Biochemist: The target is a putative bacterial GTPase-activating protein, or one domain of it: MPFKSVLLELVGSVPGATGAIIADWEGEAVDQVGPMDDYDLRLVGAHKGIILGNLRAMLDRIGEDDLQEVVISTRDTQTLVVPITADYFLVLTGCRRQLLGKARFALQRCVGILKQEIA

The starting nanobody, numbered sequentially along its chain, is: QVQLVESGGGLVQAGGSLRLSCAASGFTIDKFLLYWYRQAPGKEREWVAAISTDGDATRYADSVKGRFTISRDNAKNTVYLQMNSLKPEDTAVYYCNVNGRSSSGEVLDYWGQGTQVTVSA

Predicted structure:
């Protein structure tokens, strides 16, 4: 369980967050914490090759910088997706809109730790 | 009706030990992340310890690492915090927290009322 403890800290540092996932850009989960049937976690699994891949392909086609962040907002919660490396990304689920600043800071710290552990 | 009830707090001398319990009712804890937080007077609430849904991973704040142990007993629907080598700076109200989603998809972020821990010099 190489990364669950770091993900536990991430979730605990952001009020309202319910789960976190490390996945590759093909959508295979490396590690995760939180409920398996969570709607936000299923977004990563169900759309791994479709949505995120399409976003990267679109940015490449129009000559833009690499994808830095995706925020998915629903009525009650927000999901943040940020890259860790070229091959992996980090998902944080359950964030409240008013707390995105805290979520971004916690994600930045977590990405720093994970880059060292994965690389 | 969902309820979390913390117990086991009290007054203890520095170097002593306490075991906190958090009993859940109205739901089962087996699919949830479980946390202990604390809030000292005049301070923001801070996380202290965390345990994964199946208990295979734990994480502790640096200030308590090596002294505190979180555990869960799904059969008793209870989470515990064993606190050893207590210091005056551990004085706070301790809260348990259950985090996750219900089977119907509802976001669950439940907190107990808290239990006071006071560590005298």
């Amino acid at each position: 369980m190489p990364f669950k403890s770091v993900l536990l800290e991430l979730v605990g540092s952001v009020p309202g967050a319910t789960g976190a996932i490390i996945a590759d850009w093909e959508g295979e989960a490396v590690d995760q914490v939180g409920p398996m049937d969570d709607y936000d976690l299923r977004l990563v699994g169900a759309h791994k090759g479709i949505i995120l891949g399409n976003l990267r392909a679109m940015l490449d086609r129009i000559g833009e910088d690499d994808l830095q962040e995706v925020v998915i907002s629903t009525r009650d919660t927000q999901t943040l997706v940020v890259p860790i490396t070229a091959d992996y990304f980090l998902v944080l689920t359950g964030c409240r809109r008013q707390l995105l600043g805290k979520a971004r800071f916690a994600l930045q710290r977590c990405v720093g730790i994970l880059k060292q552990e994965i690389a | 009706q969902v309820q979390l009830v913390e117990s086991g707090g009290g007054l203890v001398q520095a170097g002593g030990s306490l075991r906190l319990s958090c009993a859940a009712s109205g739901f089962t804890i087996d699919k949830f992340l479980l946390y202990w937080y604390r809030q000292a007077p005049g301070k923001e609430r801070e996380w202290v310890a965390a345990i994964s849904t199946d208990g295979d991973a734990t994480r502790y704040a640096d200030s308590v690492k090596g002294r505190f142990t979180i555990s869960r007993d799904n059969a008793k629907n209870t989470v515990y915090l064993q606190m050893n080598s207590l210091k005056p700076e551990d004085t706070a109200v301790y809260y348990c927290n259950v985090n996750g989603r219900s089977s119907s998809g509802e976001v669950l972020d439940y907190w107990g009322q808290g239990t006071q821990v006071t560590v005298s010099a």

Structural biologist: All structures and binding outcomes here are computed predictions, not assay measurements.

Biochemist: Is the L33F/D109R variant predicted to bind the target more strongly?

Structural biologist: No, it appears to bind far more weakly. In the starting binder, CDR1's L33 rests against target G34, while CDR3's D109 grazes target G16 and R96. Reversing a charge near that arginine might cause repulsion, but the variant has no reliable pose, and neither change can be singled out.

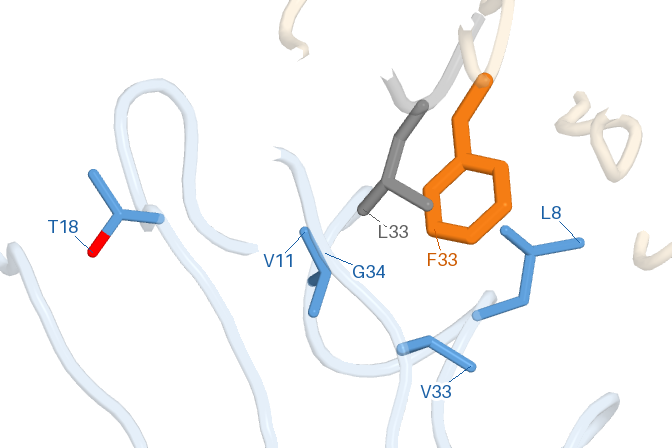
L33F near target L8, V11, V33 and G34, with the old side chain gray, the new one orange and target residues blue. These views use one predicted model apiece and draw its polar contacts as dashes; the description keeps to bonds found in a majority of the models.

Biochemist: Is Y35W/A57F likely to strengthen binding?

Structural biologist: No, it probably weakens it greatly. The binder's Y35, in CDR1, hydrogen-bonds to the backbone of target L8 and G12 and lies against V11 and G12. CDR2's A57 touches target K4. Both replacements are bulkier and may crowd this helix, though no convincing complex emerges to check.

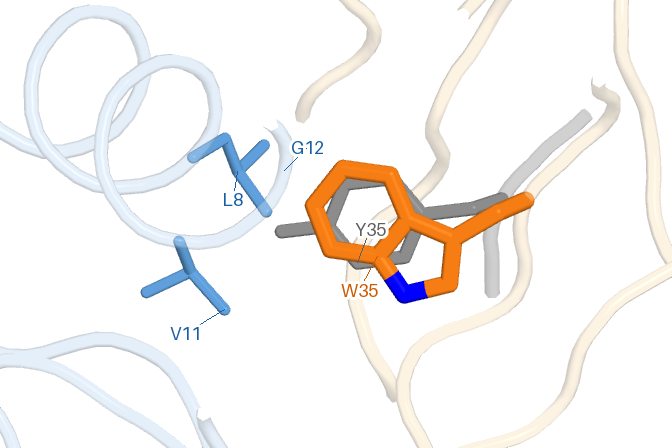
Y35W beside target L8, V11 and G12.

Biochemist: Y35G/I51K would impair recognition of the target. True?

Structural biologist: True, predicted recognition is severely impaired. Glycine removes the binder's entire ring at 35, and lysine puts a charge at CDR2's 51, which only brushed target L8. Lost packing is a plausible cause, but the binder's placement is uncertain.

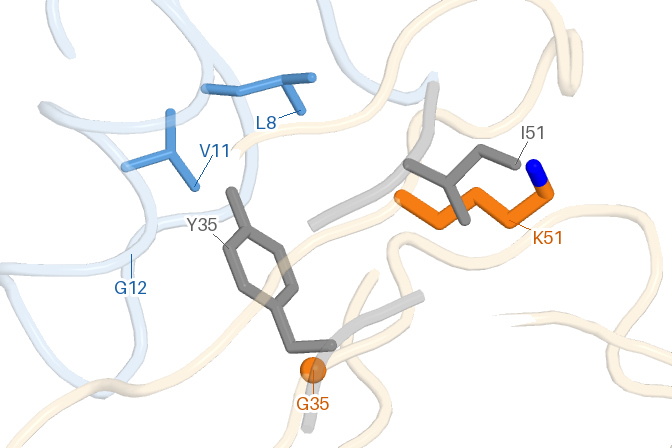
Y35G and I51K with target L8, V11 and G12.

Biochemist: Should I prioritize Y35R/I51V when choosing which binders to make?

Structural biologist: No, predicted binding falls. The binder's R35 hydrogen-bonds to the backbone of target V11, G12 and A17, while V51 still just brushes L8. Framework W47 gains contacts, but binder L33 leaves target G34, S52 leaves L8, and D56 loses its salt bridge to K4. The new bonds apparently don't compensate.

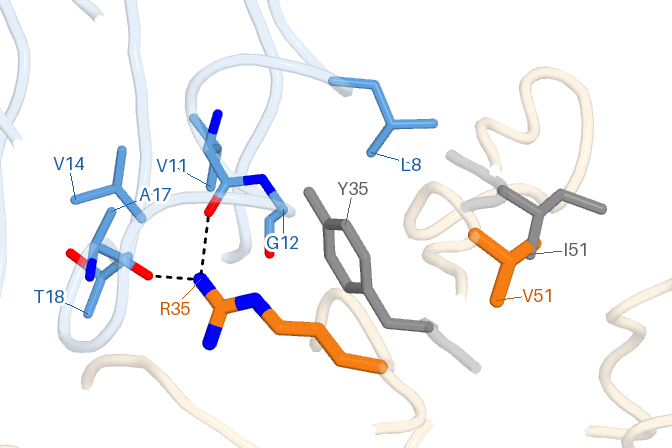
Y35R and I51V with target L8, V11, G12 and A17.

Biochemist: Predict the outcome of L33H/T58Q on complex formation.

Structural biologist: It is predicted to be strongly disfavoured. Histidine brings polarity to the binder's contact with target G34, and glutamine lengthens CDR2's residue 58, previously in faint contact with target S5 and L8. Without a trustworthy pose, the cause stays open.

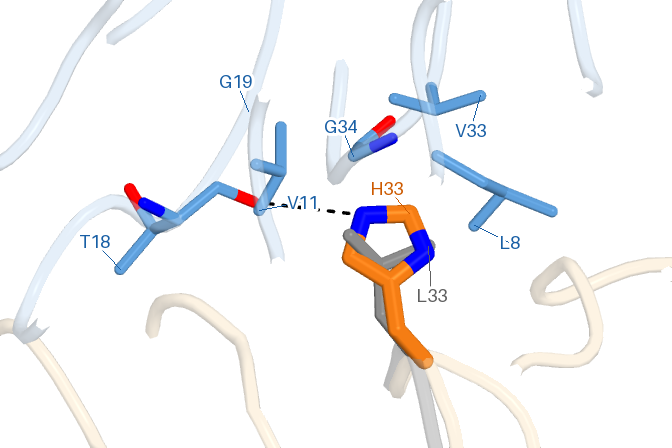
L33H near target L8, V11, V33 and G34.

Biochemist: Is S52P/A57V predicted to bind more strongly?

Structural biologist: No, far more weakly, with no dependable pose. The incumbent's S52 and A57 sit against target L8 and K4, respectively. Proline restricts the backbone and valine branches close to it, so either might distort CDR2.

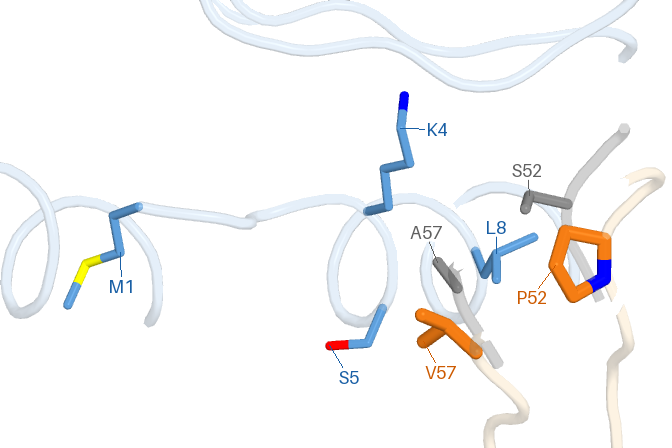
S52P and A57V near target K4, S5 and L8.

Biochemist: Is S52Y/R101N likely to strengthen binding?

Structural biologist: No, it probably weakens it sharply. The binder's R101, in CDR3, forms salt bridges with target D38 and D40, which neutral asparagine cannot do. Tyrosine meanwhile adds bulk beside target L8. Their new contacts are unknown because the complex is poorly defined.

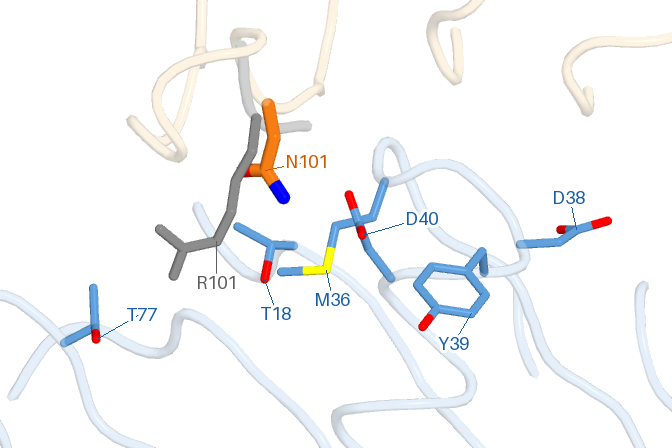
R101N near target D38, Y39 and D40.

Biochemist: Y35H/R59L would impair recognition. True?

Structural biologist: True, the modelled impairment is large, and no clear pose remains. CDR2's R59 hydrogen-bonds to target S5, lies along V6 and forms a salt bridge with E9. Leucine can make neither polar interaction. Histidine also puts a smaller, more polar ring at binder position 35, so both changes are suspect.

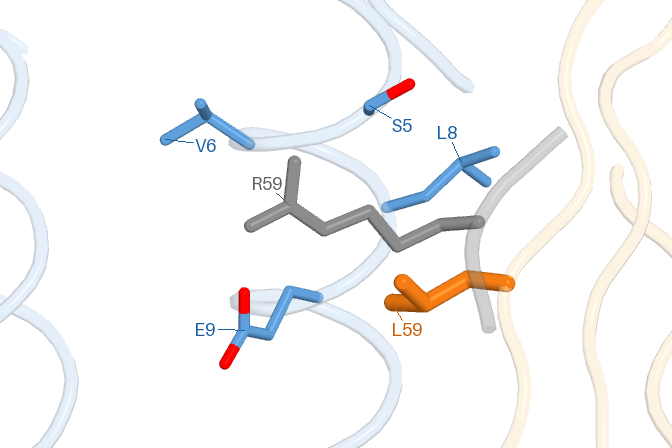
R59L beside target S5, V6, L8 and E9.

Biochemist: Should I prioritize T58E/R59H?

Structural biologist: No, predicted binding falls steeply. Histidine is shorter than the binder's arginine and mostly uncharged, while glutamate adds negative charge next door. That seems a poor match for target E9, although there is no credible pose to confirm it.

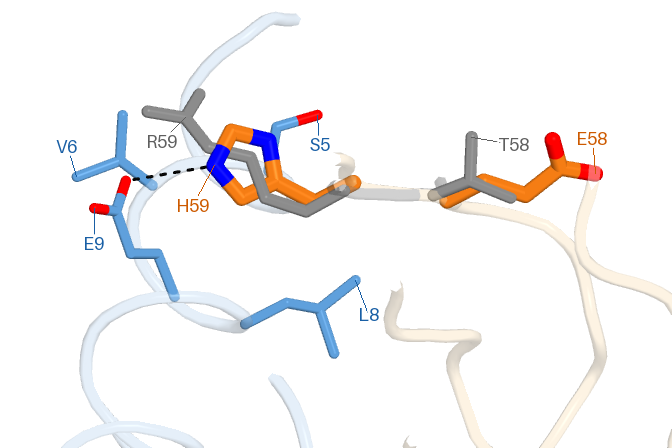
T58E and R59H beside target S5, V6, L8 and E9.

Biochemist: What does D30S/N99S do to complex formation?

Structural biologist: It is predicted to be disfavoured. CDR1's residue 30 has no stable target contact either way. In CDR3, S99 keeps the hydrogen bond that N99 made to the backbone of target A17. Binder R101 and D109 even gain packing against target Y39 and G16, so the contacts don't explain the decline.

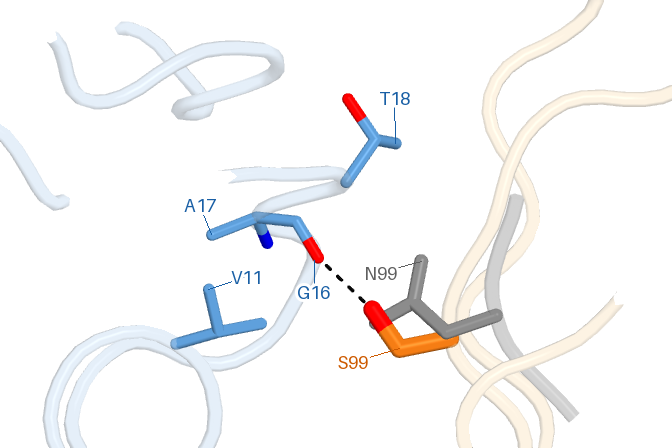
N99S near target V11, G16, A17 and T18.

Biochemist: Is L33I/T58A predicted to bind more strongly?

Structural biologist: No, it appears much weaker and cannot be placed reliably. Isoleucine moves the branch of the binder side chain facing target G34, and alanine trims a marginal contact with target S5 and L8. The old contacts don't account for so large a drop.

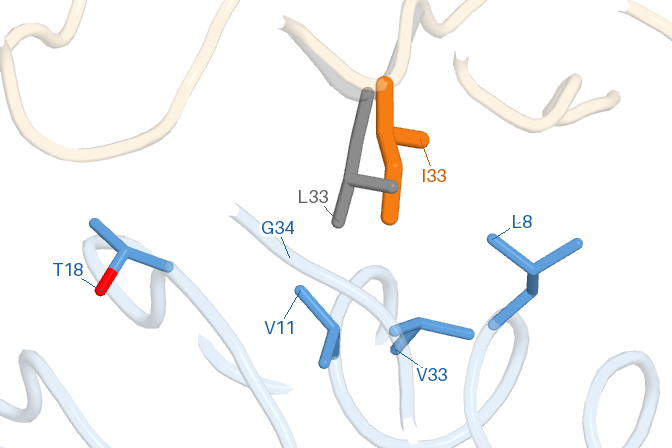
L33I, laid onto the earlier design's pose, near target L8, V33 and G34.

Biochemist: Is Y35W/R101K likely to strengthen binding?

Structural biologist: No, it probably weakens it greatly, leaving the pose unresolved. Lysine keeps the binder's positive charge for target D38 and D40, yet the variant fares badly. Tryptophan at 35 features in another steep loss, suggesting it fits poorly against target G12, though it is never tested alone.

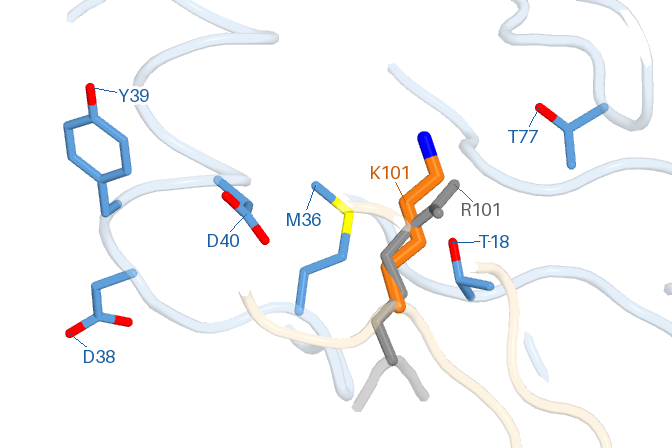
R101K near target D38, Y39 and D40.

Biochemist: S52Y/R101E would impair recognition. True?

Structural biologist: True, recognition is predicted to suffer. The binder's Y52 packs against target K4, L8 and V33, but D56 and A57 lose hold of K4. E101 gives up arginine's salt bridges and merely skims target P35 and M36. A new salt bridge from framework E44 to target K102 apparently isn't enough. The starting design remains the incumbent.

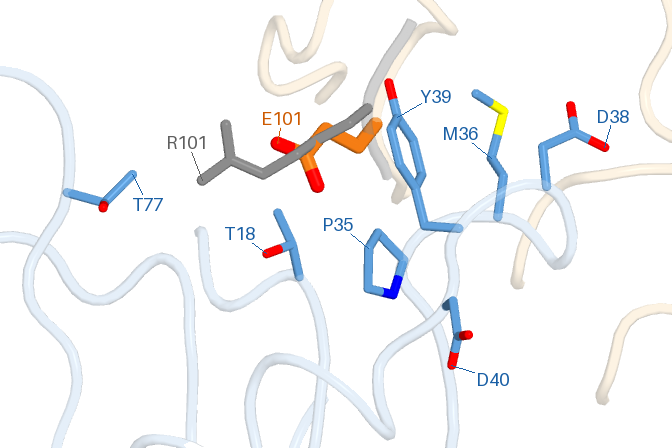
R101E near target P35, M36, D38 and D40.

Biochemist: Should I prioritize I51V/N99Q?

Structural biologist: Yes, predicted binding rises, and this becomes the incumbent. The binder's V51 still grazes target L8. The longer Q99 loses the hydrogen bond to target A17 and only lightly touches V11, A17 and P35. These contacts don't explain the gain, and neither change can take sole credit.

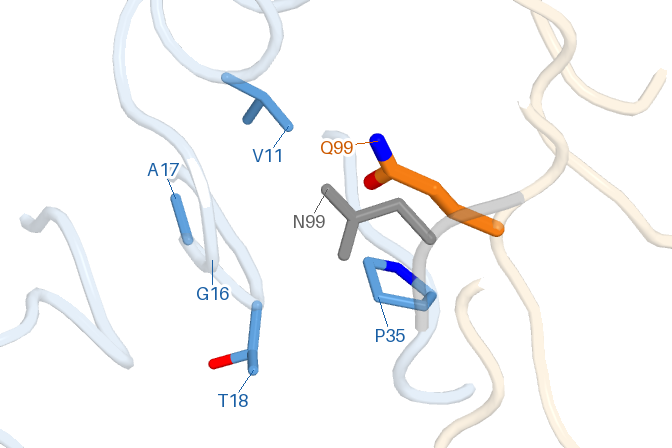
N99Q near target V11, A17 and P35.

Biochemist: With I51V/N99Q carried forward, predict the outcome of R59L/R101N.

Structural biologist: Complex formation is predicted to be strongly disfavoured, with no secure pose. In this incumbent, R101 lies along target P35, M36 and D37 and pairs with D37 and D40, while R59 pairs with E9. Both binder charges disappear together. Every replacement of R59 accompanies a large loss, which suggests that its hold on the helix matters.

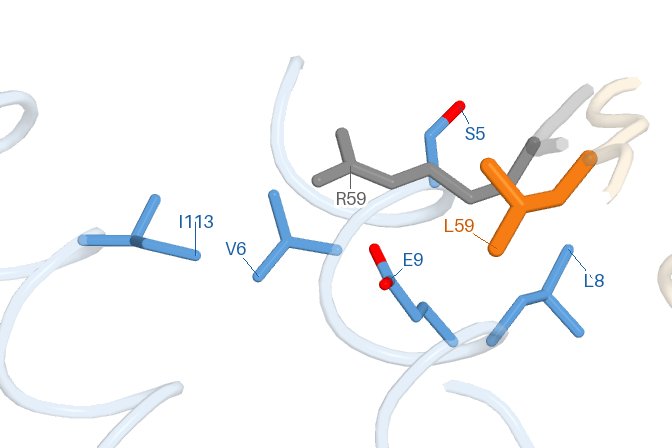
R59L near target S5, V6, L8 and E9.

Biochemist: Is Y35F/R101S predicted to bind more strongly?

Structural biologist: Yes, it appears stronger, and both changes are kept. The binder's F35 stays against target G12 without tyrosine's hydrogen bonds. S101 trades the salt bridges for a hydrogen bond between its backbone and that of target P35. Binder L33 and A57 gain contact with target P35 and S5, although binder R59 comes near the like-charged target R109. Closer packing may outweigh the lost polar interactions.

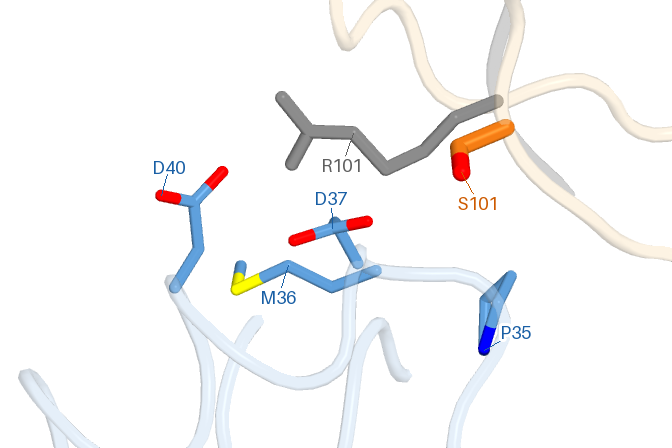
R101S beside target P35, M36, D37 and D40.

Biochemist: Is S104G/G105R likely to strengthen binding?

Structural biologist: No, it probably weakens it, so the incumbent stays. Neither CDR3 position had a lasting target contact. Now G104 skims target D37 and D40, R105 rests on Y39, and the pose shifts. Binder F35, T58 and Q99 gain contacts, but L33 loses target P35, A57 loses S5, and D56 loses its salt bridge to K4. The repositioning may cost more than it brings.

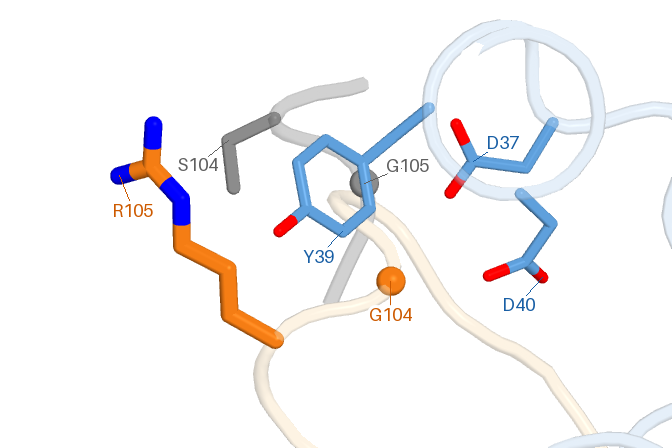
S104G and G105R near target D37, Y39 and D40, with the old binder laid onto the new pose.

Biochemist: L33Y/S103R would impair recognition. True?

Structural biologist: Not true; predicted recognition improves, and both changes are kept. The binder's L33 touched target V33, G34 and P35, whereas Y33 covers L8, V33 and G34, plausibly burying more hydrophobic surface. CDR3's residue 103 makes no steady contact before or after, though an indirect effect is possible. Binder S101 now bonds to target P35's backbone through its side chain, and binder R59 is no longer close to target R109.

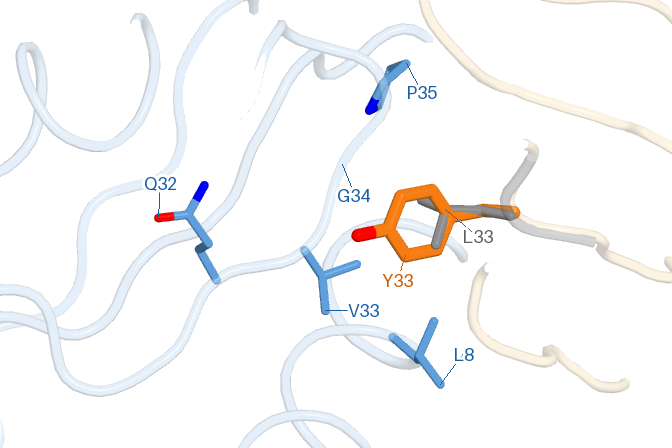
L33Y near target L8, V33, G34 and P35.

Biochemist: Which design comes out best overall?

Structural biologist: The one carrying L33Y/Y35F/I51V/N99Q/R101S/S103R, which has a confidently modelled interface and is predicted to bind far better than the start: QVQLVESGGGLVQAGGSLRLSCAASGFTIDKFYLFWYRQAPGKEREWVAAVSTDGDATRYADSVKGRFTISRDNAKNTVYLQMNSLKPEDTAVYYCNVQGSSRSGEVLDYWGQGTQVTVSA

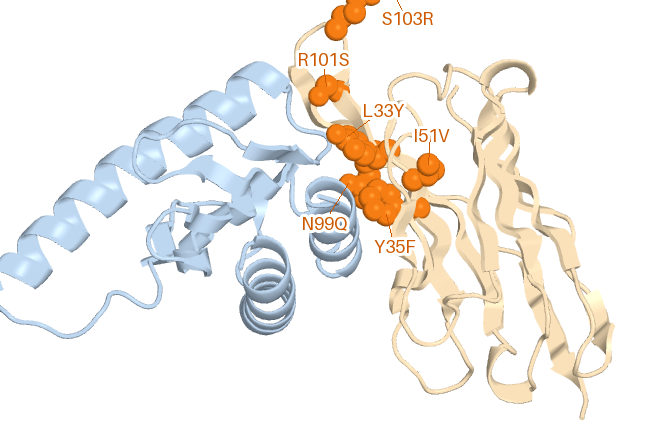
The final complex, with the target pale blue, the binder pale orange and side chains that differ from the start as orange spheres.

Biochemist: What does this target want from a binder?

Structural biologist: The predictions favour close packing along the target's helix from K4 to G12 and its stretch from V33 to D37. Binder Y33 spans L8, V33 and G34, while F35, Y37 and W47 surround G12, with Y37 bonding to its backbone. Small A50 and A57 fit against L8 and K4.

Charges flank that packing: binder R59 pairs with target E9, D56 with K4, and E44 with K102. In CDR3, Q99 and V107 rest on target P35, and a small, polar S101 bonds to the backbone of P35 and D37, so a positive charge there appears dispensable.

The predictions argue against replacing the binder's R59, enlarging A57, putting proline or tyrosine at 52, or using anything tried at 35 other than phenylalanine or tyrosine. Designs that lose the salt bridge to target K4 also fare worse, even when they gain contacts elsewhere. Because every trial pairs changes, these preferences for individual residues remain inferences.